# Fitting an antibody to a bacterial multidrug transporter

A phenylalanine on one strand of the target, a bacterial multidrug transporter, sits where loops from both chains of an antibody Fv meet. Around it lie other nonpolar side chains, with lysine and arginine nearby. Every structure and binding outcome here comes from computation, and nothing has been measured.

The target, possibly a single domain of the protein: MAKILITGTHGVEDPTKAGLTFIAAKGAKEAGHDVTISLLGDATILMKSAVRDSIVPVGLSPLKEIFQFSVDNKMPIFI

The starting antibody: VH: EVQLVESGGGLVQPGGSLRLSCVASGLSLSRYLMSWVRQAPGKGLEWVSAILIRTDSTYYSDSVKGRFTISRDSSMNTLYLQMDSLRVEDTAVYFCARQVIDDEDDPNIFSADFGYWGQGTLVTVSS VL: QSVVTQPPSVSAAPGQKVTISCSGGSFIGFLGSVSWYQQLPGTAPKLLIYDSFPRPSGIPDRFSGSKSGTSATLDITGLQTGDEADYYCGTVDPLDPSIVFGGGTKLTVL

Modelled complex:
Amino acid sequence: MAKILITGTHGVEDPTKAGLTFIAAKGAKEAGHDVTISLLGDATILMKSAVRDSIVPVGLSPLKEIFQFSVDNKMPIFI
Amino acid sequence: EVQLVESGGGLVQPGGSLRLSCVASGLSLSRYLMSWVRQAPGKGLEWVSAILIRTDSTYYSDSVKGRFTISRDSSMNTLYLQMDSLRVEDTAVYFCARQVIDDEDDPNIFSADFGYWGQGTLVTVSS
Amino acid sequence: QSVVTQPPSVSAAPGQKVTISCSGGSFIGFLGSVSWYQQLPGTAPKLLIYDSFPRPSGIPDRFSGSKSGTSATLDITGLQTGDEADYYCGTVDPLDPSIVFGGGTKLTVL
């Protein structure tokens, strides 16, 4: 078990990388690690629900769904 | 009209205990980060502890870990700080503070954006 | 634990401008969201800037925040004698998970 910080730097300008932040957090949490999420730069917009809920990354689940896993598993999200 | 009111401060000997309360009026705590921040006489602000009310996730500064416990009541209008094993260096005014976030923001944000503060309650640890 | 540095004091005459910096230590690659507080003697801190740039209702636009790299600044223009106070920045450290205040800056209006 490790403490893992996942840092996201992309928002609406790159939907796939925005989604990958939360997919990586999910993977680390499912592996049994203590996960913290930090959103920097363009990624900070993802905490605005209307923006986040409109993002569907190519080949991935809607960002809304991936993000909800982080909330359900009580991963803190730092801005 | 929003108000946070701290109470429970006082004089206590080293090794003693106190419990601080922060009662909210005219504002909700339920979706916000709540924090205790202290200020020793003549010194700057020092973060003590925080709780994200929605998830009950708790956070502590290194200086108080294992000695202090942040909690809230089930009504979510009162925040507590249980202070055990008090030391002289814990002498300070203790403020209760509530986060501000924009209405469109997700409430799971952890930030240092505190828009509401109480007046503070003085804790003096002295023999 | 992160260290956030502010100059210990700044001063200027009424009507002038001051700039107060808030900078992170060597272990922060990017500075996250920054808040700024004014504390008048004997009072609780008052929020001036949240989320790095916005002002709460009731804070005049002569207070403004900026952020670049690992630092942030608070600009105060049109200085008034009532601005004489201590000023603090606040931010988060996701590595330790914690909230960190700068050491504070005493503003003197000469």
């Amino acid at each position: 078990m490790a403490k893992i910080l996942i840092t996201g730097t992309h928002g609406v300008e790159d939907p796939t990388k925005a989604g990958l932040t939360f997919i990586a957090a999910k993977g680390a949490k499912e592996a049994g690690h203590d996960v913290t999420i930090s959103l920097l730069g363009d990624a900070t917009i993802l905490m605005k629900s209307a923006v986040r809920d409109s993002i569907v990354p190519v080949g991935l689940s809607p960002l809304k769904e991936i993000f909800q896993f982080s909330v359900d598993n009580k991963m803190p999200i730092f801005i | 009209e929003v108000q946070l009111v701290e109470s429970g401060g006082g004089l206590v000997q080293p090794g003693g205990s106190l419990r601080l309360s922060c009662v909210a009026s005219g504002l909700s705590l339920s979706r916000y980060l709540m924090s205790w921040v202290r200020q020793a006489p003549g010194k700057g602000l020092e973060w003590v502890s925080a709780i994200l009310i929605r998830t009950d996730s708790t956070y502590y500064s290194d200086s108080v870990k294992g000695r202090f416990t942040i909690s809230r009541d089930s009504s979510m209008n009162t925040l507590y700080l249980q202070m055990d094993s008090l030391r002289v260096e814990d002498t300070a005014v203790y403020f209760c503070a509530r986060q501000v976030i924009d209405d469109e923001d997700d409430p799971n944000i952890f930030s240092a954006d505190f828009g509401y503060w109480g007046q503070g309650t003085l804790v003096t640890v002295s023999s | 634990q992160s260290v956030v540095t502010q100059p210990p004091s700044v001063s200027a005459a009424p009507g002038q401008k001051v700039t107060i910096s808030c900078s992170g230590g060597s272990f922060i690659g990017f500075l996250g969201s920054v808040s700024w507080y004014q504390q008048l003697p004997g009072t609780a801190p008052k929020l001036l800037i949240y989320d790095s740039f916005p002002r709460p209702s009731g804070i005049p636009d002569r207070f403004s925040g900026s952020k670049s790299g690992t630092s942030a600044t608070l600009d105060i223009t049109g200085l008034q004698t009532g601005d004489e106070a201590d000023y603090y920045c606040g931010t988060v450290d996701p590595l330790d998970p914690s909230i960190v205040f700068g050491g504070g800056t005493k503003l003197t209006v000469l």

Numbering runs sequentially along each chain, without an antibody numbering scheme, and that phenylalanine is target Phe78. Each mutant is made from, and compared with, the best design so far, called the parent sequence.

## Around target Phe78

What happens on changing light-chain Pro94 to Val, in CDR-L3, where the proline rests against target Leu5 and Phe78? The mutant is predicted to bind more weakly and is set aside. Its placement on the target is uncertain. Both residues are nonpolar, so the loss may reflect the way proline restrains the loop.

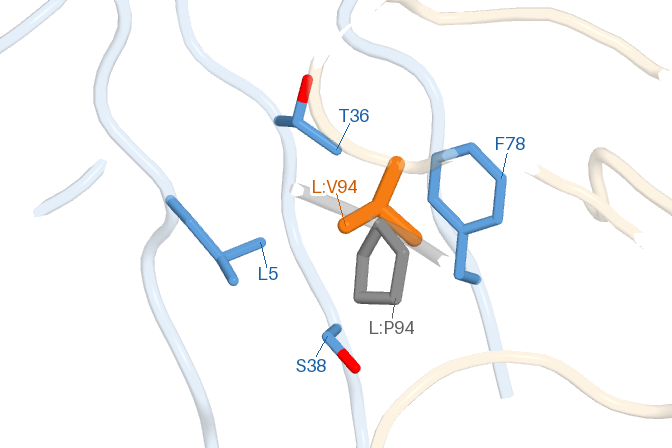
Light-chain Pro94 to Val is shown near target Leu5 and Phe78, with the old side chain gray, the new one orange and target residues blue. In every panel, a dashed line is a polar contact in that particular model; the discussion ignores those that don't recur across predictions.

Heavy-chain Phe110 and light-chain Pro97 both lie against target Phe78, which light-chain Ser98 grazes, and Phe110 also hydrogen-bonds to target Ile77, backbone to backbone. What follows from Phe110 to Lys, Pro97 to Ile and Ser98 to Val? This mutant is far inferior by the score, with no reliable pose. A charge in a nonpolar contact is a plausible cause, though any of the mutations could contribute.

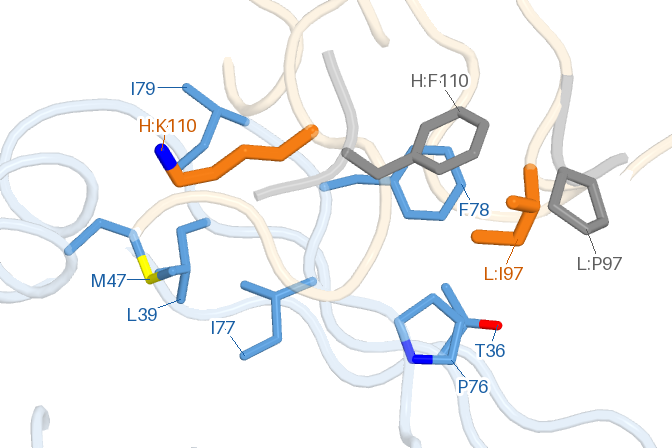
Heavy-chain Phe110 to Lys and light-chain Pro97 to Ile are overlaid on the parent pose beside target Ile77 and Phe78.

## Where CDR-H3 and CDR-L1 meet the target

Heavy-chain Glu104 forms a salt bridge with target Lys48 and a backbone hydrogen bond with Ser49. Heavy-chain Asn108 touches target Val71, and light-chain Gly32 just reaches target Ile79. How do Glu104 to Arg, Asn108 to Lys and Gly32 to Phe fare together? They are predicted to diminish binding greatly. The new contacts cannot be trusted, but added positive charge may be unwelcome near target Lys48.

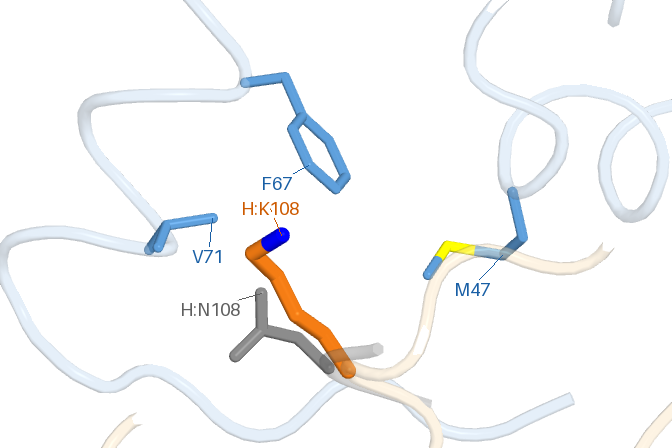
Heavy-chain Asn108 to Lys appears with target Met47, Phe67 and Val71.

What about heavy-chain Phe110 to Gly with light-chain Ser33 to Leu and Val92 to Ile? Phe110 and Val92 both contact target Phe78, while the backbone of Ser33 pairs with that of target Ile79. Predicted binding is much weaker, and the complex is poorly defined. Glycine removes the ring and loosens the backbone, which could account for part of the loss.

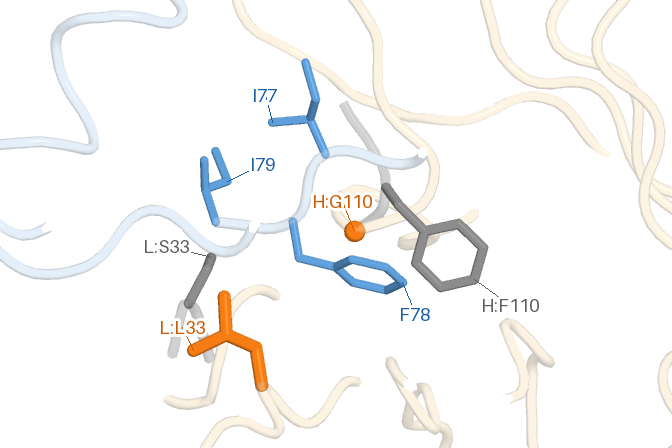
Heavy-chain Phe110 to Gly and light-chain Ser33 to Leu are drawn with target Ile77, Phe78 and Ile79.

Heavy-chain Asp106 nestles among target Met47, Arg52 and Phe67, making a salt bridge to Arg52 and a backbone hydrogen bond to Met47. Heavy-chain Asp102 skims target Lys48. What if Asp102 to Arg and Asp106 to Arg join light-chain Ser33 to Leu, beside target Ile79? The result is far inferior by the score and has no dependable placement. Long, positive side chains probably suit this basic patch poorly.

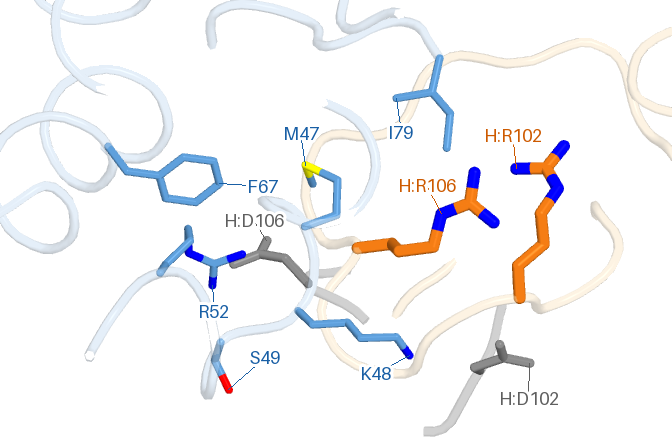
Heavy-chain Asp106 to Arg and Asp102 to Arg appear with target Lys48, Arg52 and Phe67.

## Beside target Lys48 and Arg52

Does heavy-chain Asp102 to Asn matter, given how lightly the aspartate touches target Lys48? The mutant is predicted to bind more weakly. Asparagine makes no lasting contact with the target. Since it keeps roughly the same shape but lacks the charge, the aspartate may supply an electrostatic attraction that works at a distance.

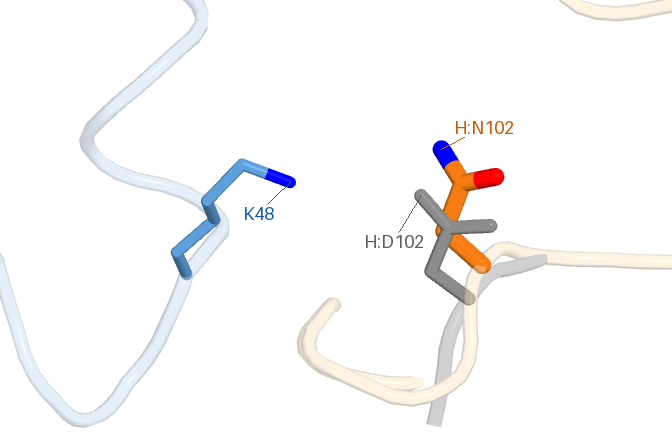
Heavy-chain Asp102 to Asn is shown with target Lys48.

Heavy-chain Asp105 and Asp106 form salt bridges with target Lys48 and Arg52, respectively. What comes of Asp105 to Glu and Asp106 to Phe, plus light-chain Ser33 to Gly at the backbone link to target Ile79? Predicted binding falls steeply, and no convincing pose emerges. The bulky ring or a more flexible CDR-L1 might be responsible, but this mutant cannot separate them.

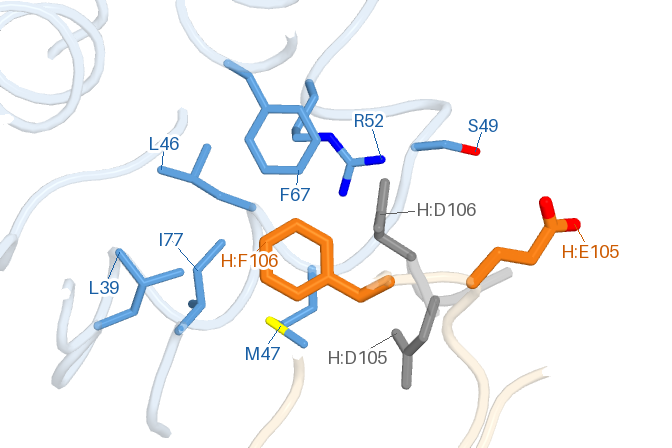
Heavy-chain Asp106 to Phe and Asp105 to Glu are drawn near target Met47, Arg52 and Phe67.

How does heavy-chain Asp105 to Leu fare alone, replacing a salt-bridge partner of target Lys48? It is about level by the score, so the parent sequence stays. Leucine lies against target Met47 and Lys48, while heavy-chain Thr55 gains contact with target Val71 and heavy-chain Phe110 with target Pro76. Nonpolar packing seems to make up for the missing charge pair.

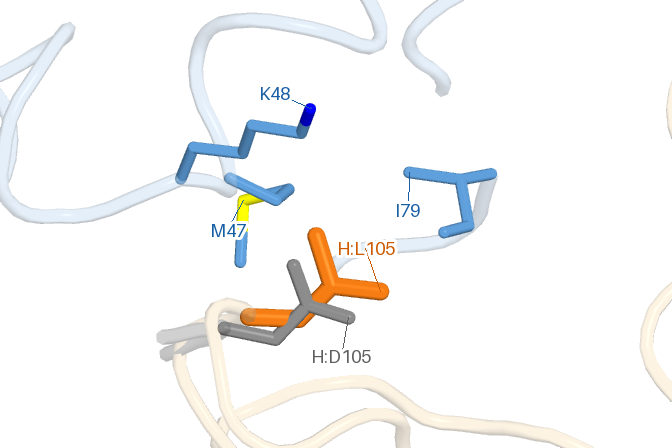
Heavy-chain Asp105 to Leu appears with target Met47, Lys48 and Ile79.

And heavy-chain Asp106 to Gln, in the niche formed by target Met47, Arg52 and Phe67? This mutation is predicted to diminish binding sharply, leaving the antibody's position unresolved. Glutamine can still form hydrogen bonds, but it is longer than aspartate and may not fit the available space.

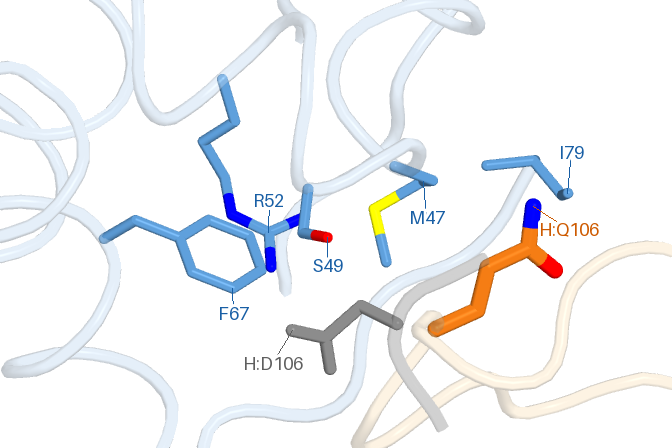
Heavy-chain Asp106 to Gln is shown among target Met47, Arg52 and Phe67.

## CDR-H3 along the strand and helices

Heavy-chain Phe110 meets target Ile77 through its backbone and also presses against target Phe78. What does Phe110 to Ser do? The mutant is predicted to bind far more weakly, and its pose is unreliable. Serine could in principle keep the backbone bond, which suggests that the ring helps hold this segment in place.

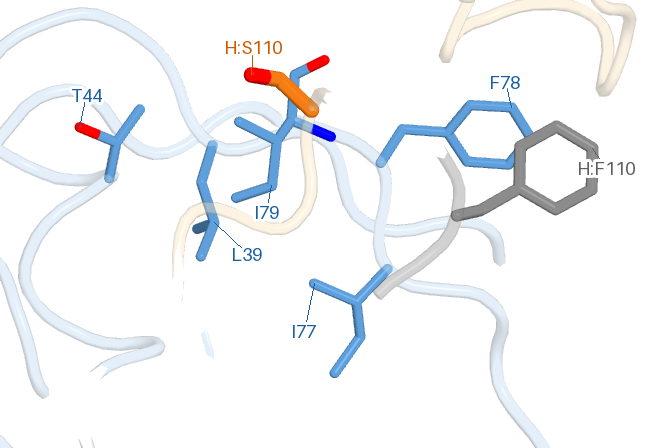
Heavy-chain Phe110 to Ser is overlaid on the parent pose near target Ile77, Phe78 and Ile79.

What of heavy-chain Phe110 to Lys on its own, offering target Phe78 a long, flexible neighbor? By the score it is far inferior, again without a settled pose. This mutation is therefore damaging even without the light-chain changes that accompanied it earlier. A slender chain with a charged tip apparently cannot stand in for an aromatic face.

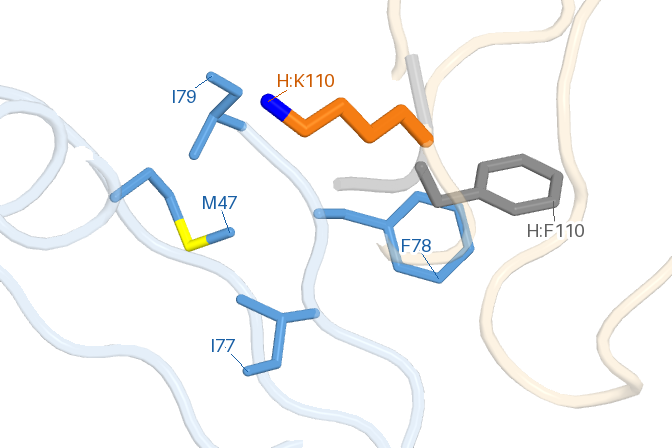
Heavy-chain Phe110 to Lys is drawn with target Met47, Ile77 and Phe78.

Heavy-chain Asp106 touches nonpolar target Met47 and Phe67 as well as Arg52, so how does Asp106 to Phe behave alone? It is predicted to bind much more weakly. No trustworthy contacts are available, but alongside the glutamine and arginine mutants, the result suggests limited room here.

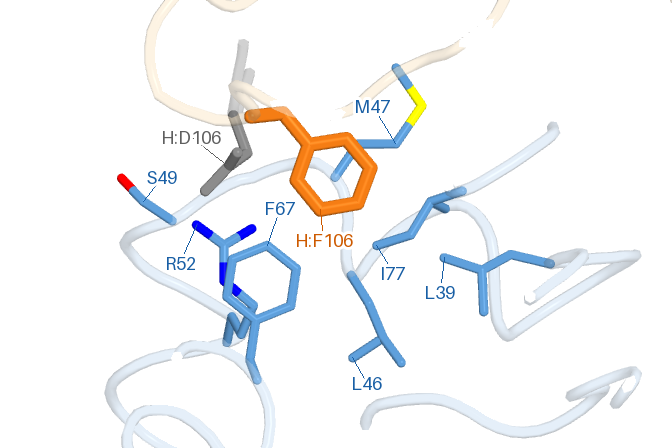
Heavy-chain Asp106 to Phe appears among target Met47, Arg52 and Phe67.

Heavy-chain Glu104 engages target Lys48 and Ser49, heavy-chain Asn108 meets target Val71, and light-chain Ser33 bonds to target Ile79. What is the effect of Glu104 to Pro, Asn108 to Leu and Ser33 to Leu? Together they are predicted to diminish binding severely, with no clear docking arrangement. Proline removes a charge and may distort CDR-H3, although its share of the loss is unknown.

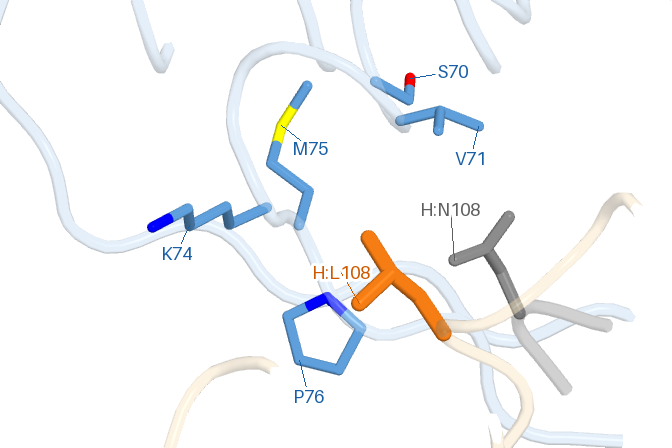
Heavy-chain Asn108 to Leu is shown with target Ser70, Val71 and Met75.

## The CDR-H2 and CDR-L1 flanks

What if heavy-chain Tyr59 to Phe and Phe110 to Asp accompany light-chain Phe30 to Ile? The original residues rest on target Pro76, Phe78 and Leu40, respectively. The mutant is far inferior by the score and cannot be placed with confidence. Losing the Phe110 ring is a likely contributor, given the single mutants, so the other mutations remain hard to judge.

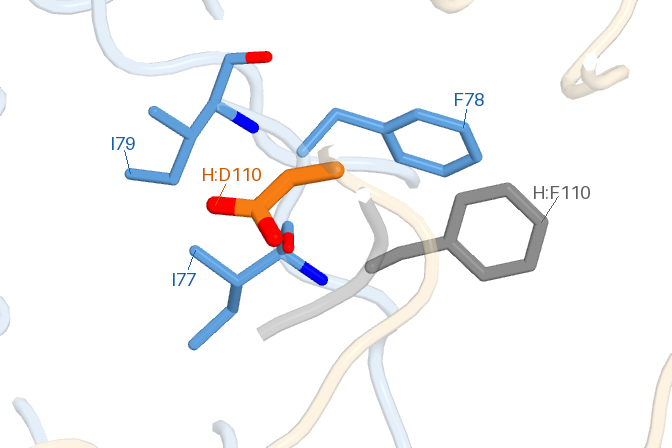
Heavy-chain Phe110 to Asp is overlaid on the parent pose beside target Ile77, Phe78 and Ile79.

Heavy-chain Arg54 has no stable target contact, heavy-chain Ser57 brushes target Lys74, and light-chain Gly32 grazes target Ile79. Where do Arg54 to His, Ser57 to Asn and Gly32 to Tyr lead? Predicted binding is essentially unchanged, and the starting antibody remains the parent sequence.

His54 still makes no lasting contact, while Asn57 settles against target Lys74. Tyr32 hydrogen-bonds to target Ser38 and touches Leu40, Phe78 and Ile79, and light-chain Leu31 also reaches target Leu40. These gains may be offset elsewhere: heavy-chain Thr55 loses its hydrogen bond to target Lys74, and heavy-chain Asp106 its packing against target Arg52.

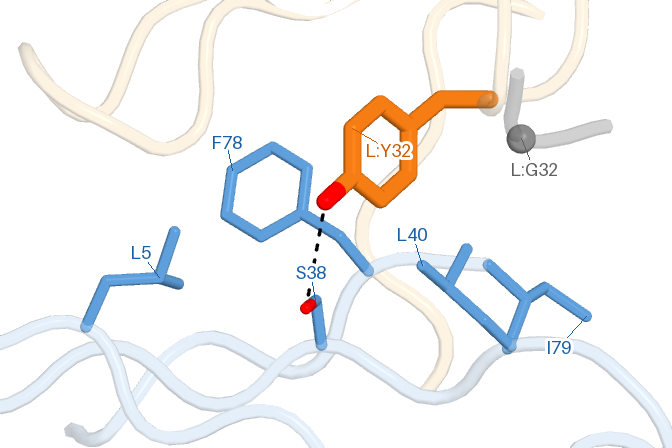
Light-chain Gly32 to Tyr is drawn with target Ser38, Leu40, Phe78 and Ile79.

## The surroundings of target Phe67 and Phe78

What does heavy-chain Asp106 to Val do at the contact with target Met47, Arg52 and Phe67? This mutant is predicted to bind more tightly and becomes the parent sequence.

Valine keeps only the Phe67 contact, and the pose shifts. Heavy-chain Pro107 now meets target Val71, and heavy-chain Asn108 hydrogen-bonds to the backbone of target Ser70 and Met75. Heavy-chain Glu104 gives up its salt bridge to target Lys48 and its bond to Ser49, and heavy-chain Thr55 its bond to target Lys74. A compact nonpolar residue may let the loop settle differently. The salt bridge at position 106 proves dispensable, so size is a likelier explanation for the earlier losses there.

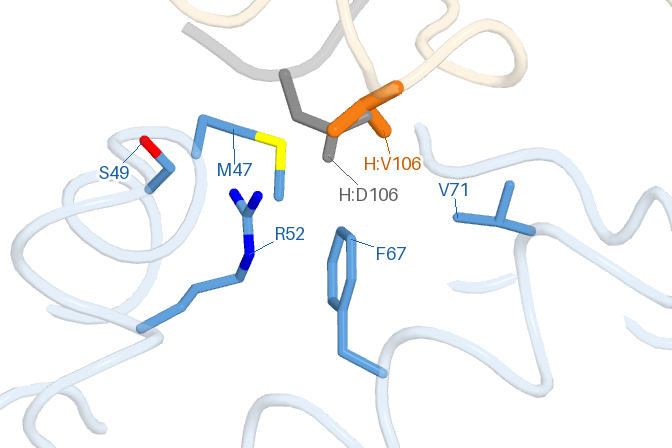
Heavy-chain Asp106 to Val appears with target Met47, Arg52, Phe67 and Val71.

Light-chain Leu95 lies against target Leu5 and light-chain Pro97 against target Phe78, while heavy-chain Ser30 has no regular target partner. How do Leu95 to Ser, Pro97 to Arg and Ser30 to Arg perform? They are predicted to boost binding greatly, and all pass into the parent sequence.

Neither Ser95 nor Arg30 holds a target contact. Arg97 still touches target Phe78, as arginine's flat end or hydrocarbon stem can, but brings its positive charge close to target Lys3. These contacts do not explain the gain, and no single mutation can take the credit.

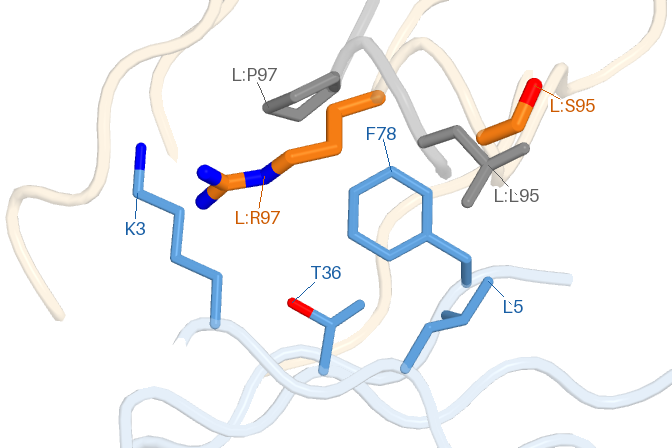
Light-chain Pro97 to Arg and Leu95 to Ser are shown with target Lys3, Leu5 and Phe78.

Heavy-chain Val106 and Pro107 now rest on target Phe67 and Val71, respectively, and light-chain Phe30 on target Thr9 and Leu40. What results from Val106 to Gln, Pro107 to Thr and Phe30 to Tyr? The mutant is far inferior by the score and is not kept.

Gln106 only grazes target Met47 and Arg52, Thr107 scarcely reaches target Val71, and Tyr30 retains just target Leu40. Light-chain Ile28 loses contact with that leucine, and light-chain Leu31 loses its backbone bond to target Gly41. More polar side chains probably loosen the packing of both loops.

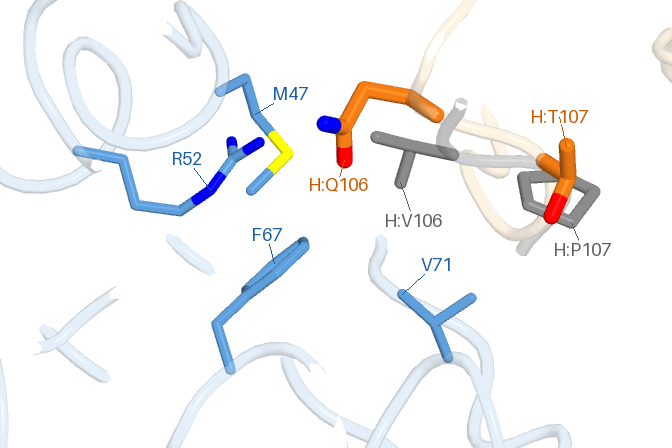
Heavy-chain Val106 to Gln and Pro107 to Thr are drawn with target Met47, Arg52, Phe67 and Val71.

## The whole interface

The best design carries heavy-chain Ser30 to Arg and Asp106 to Val with light-chain Leu95 to Ser and Pro97 to Arg. It is predicted to bind far more tightly than the starting antibody, and its interface is modelled with confidence.

Its sequence: VH: EVQLVESGGGLVQPGGSLRLSCVASGLSLRRYLMSWVRQAPGKGLEWVSAILIRTDSTYYSDSVKGRFTISRDSSMNTLYLQMDSLRVEDTAVYFCARQVIDDEDVPNIFSADFGYWGQGTLVTVSS VL: QSVVTQPPSVSAAPGQKVTISCSGGSFIGFLGSVSWYQQLPGTAPKLLIYDSFPRPSGIPDRFSGSKSGTSATLDITGLQTGDEADYYCGTVDPSDRSIVFGGGTKLTVL

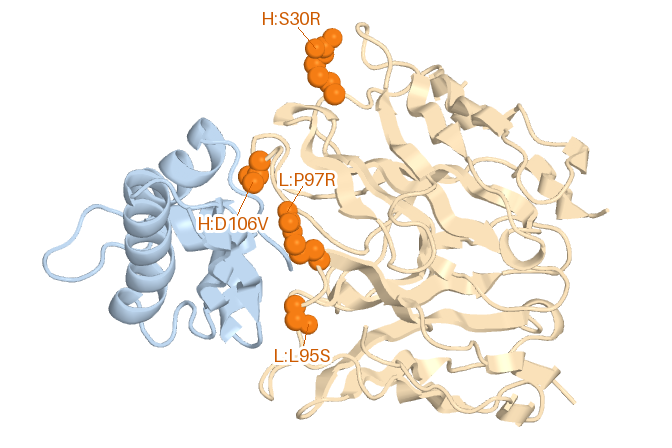
The final complex shows the target in pale blue and the antibody in pale orange, with side chains that differ from the start as orange spheres.

The predictions favor a binder that pairs its backbone with the target strand from Ile77 to Ile79 and covers the nonpolar surface around it. Heavy-chain Asn108 and Phe110 supply that pairing, with Ile109 packed against target Met47, Ile77 and Ile79. Heavy-chain Tyr59 and Phe110 and light-chain Val92 and Arg97 surround target Phe78. Nonpolar light-chain Phe27, Ile28 and Phe30 cover target Leu40, and heavy-chain Asp103 now provides the salt bridge to target Arg52.

On the heavy chain, the favored side chains are phenylalanine at 110, compact valine at 106 and, at least in the starting pose, aspartate at 102, while 105 accepts aspartate or leucine. On the light chain, proline is preferred to valine at 94, and Ser95 and Arg97 are supported only as a set with heavy-chain Arg30. The predictions argue against small or charged replacements for heavy-chain Phe110, long or bulky residues at heavy-chain 106 and, less certainly, added positive charge facing target Lys48 and Arg52.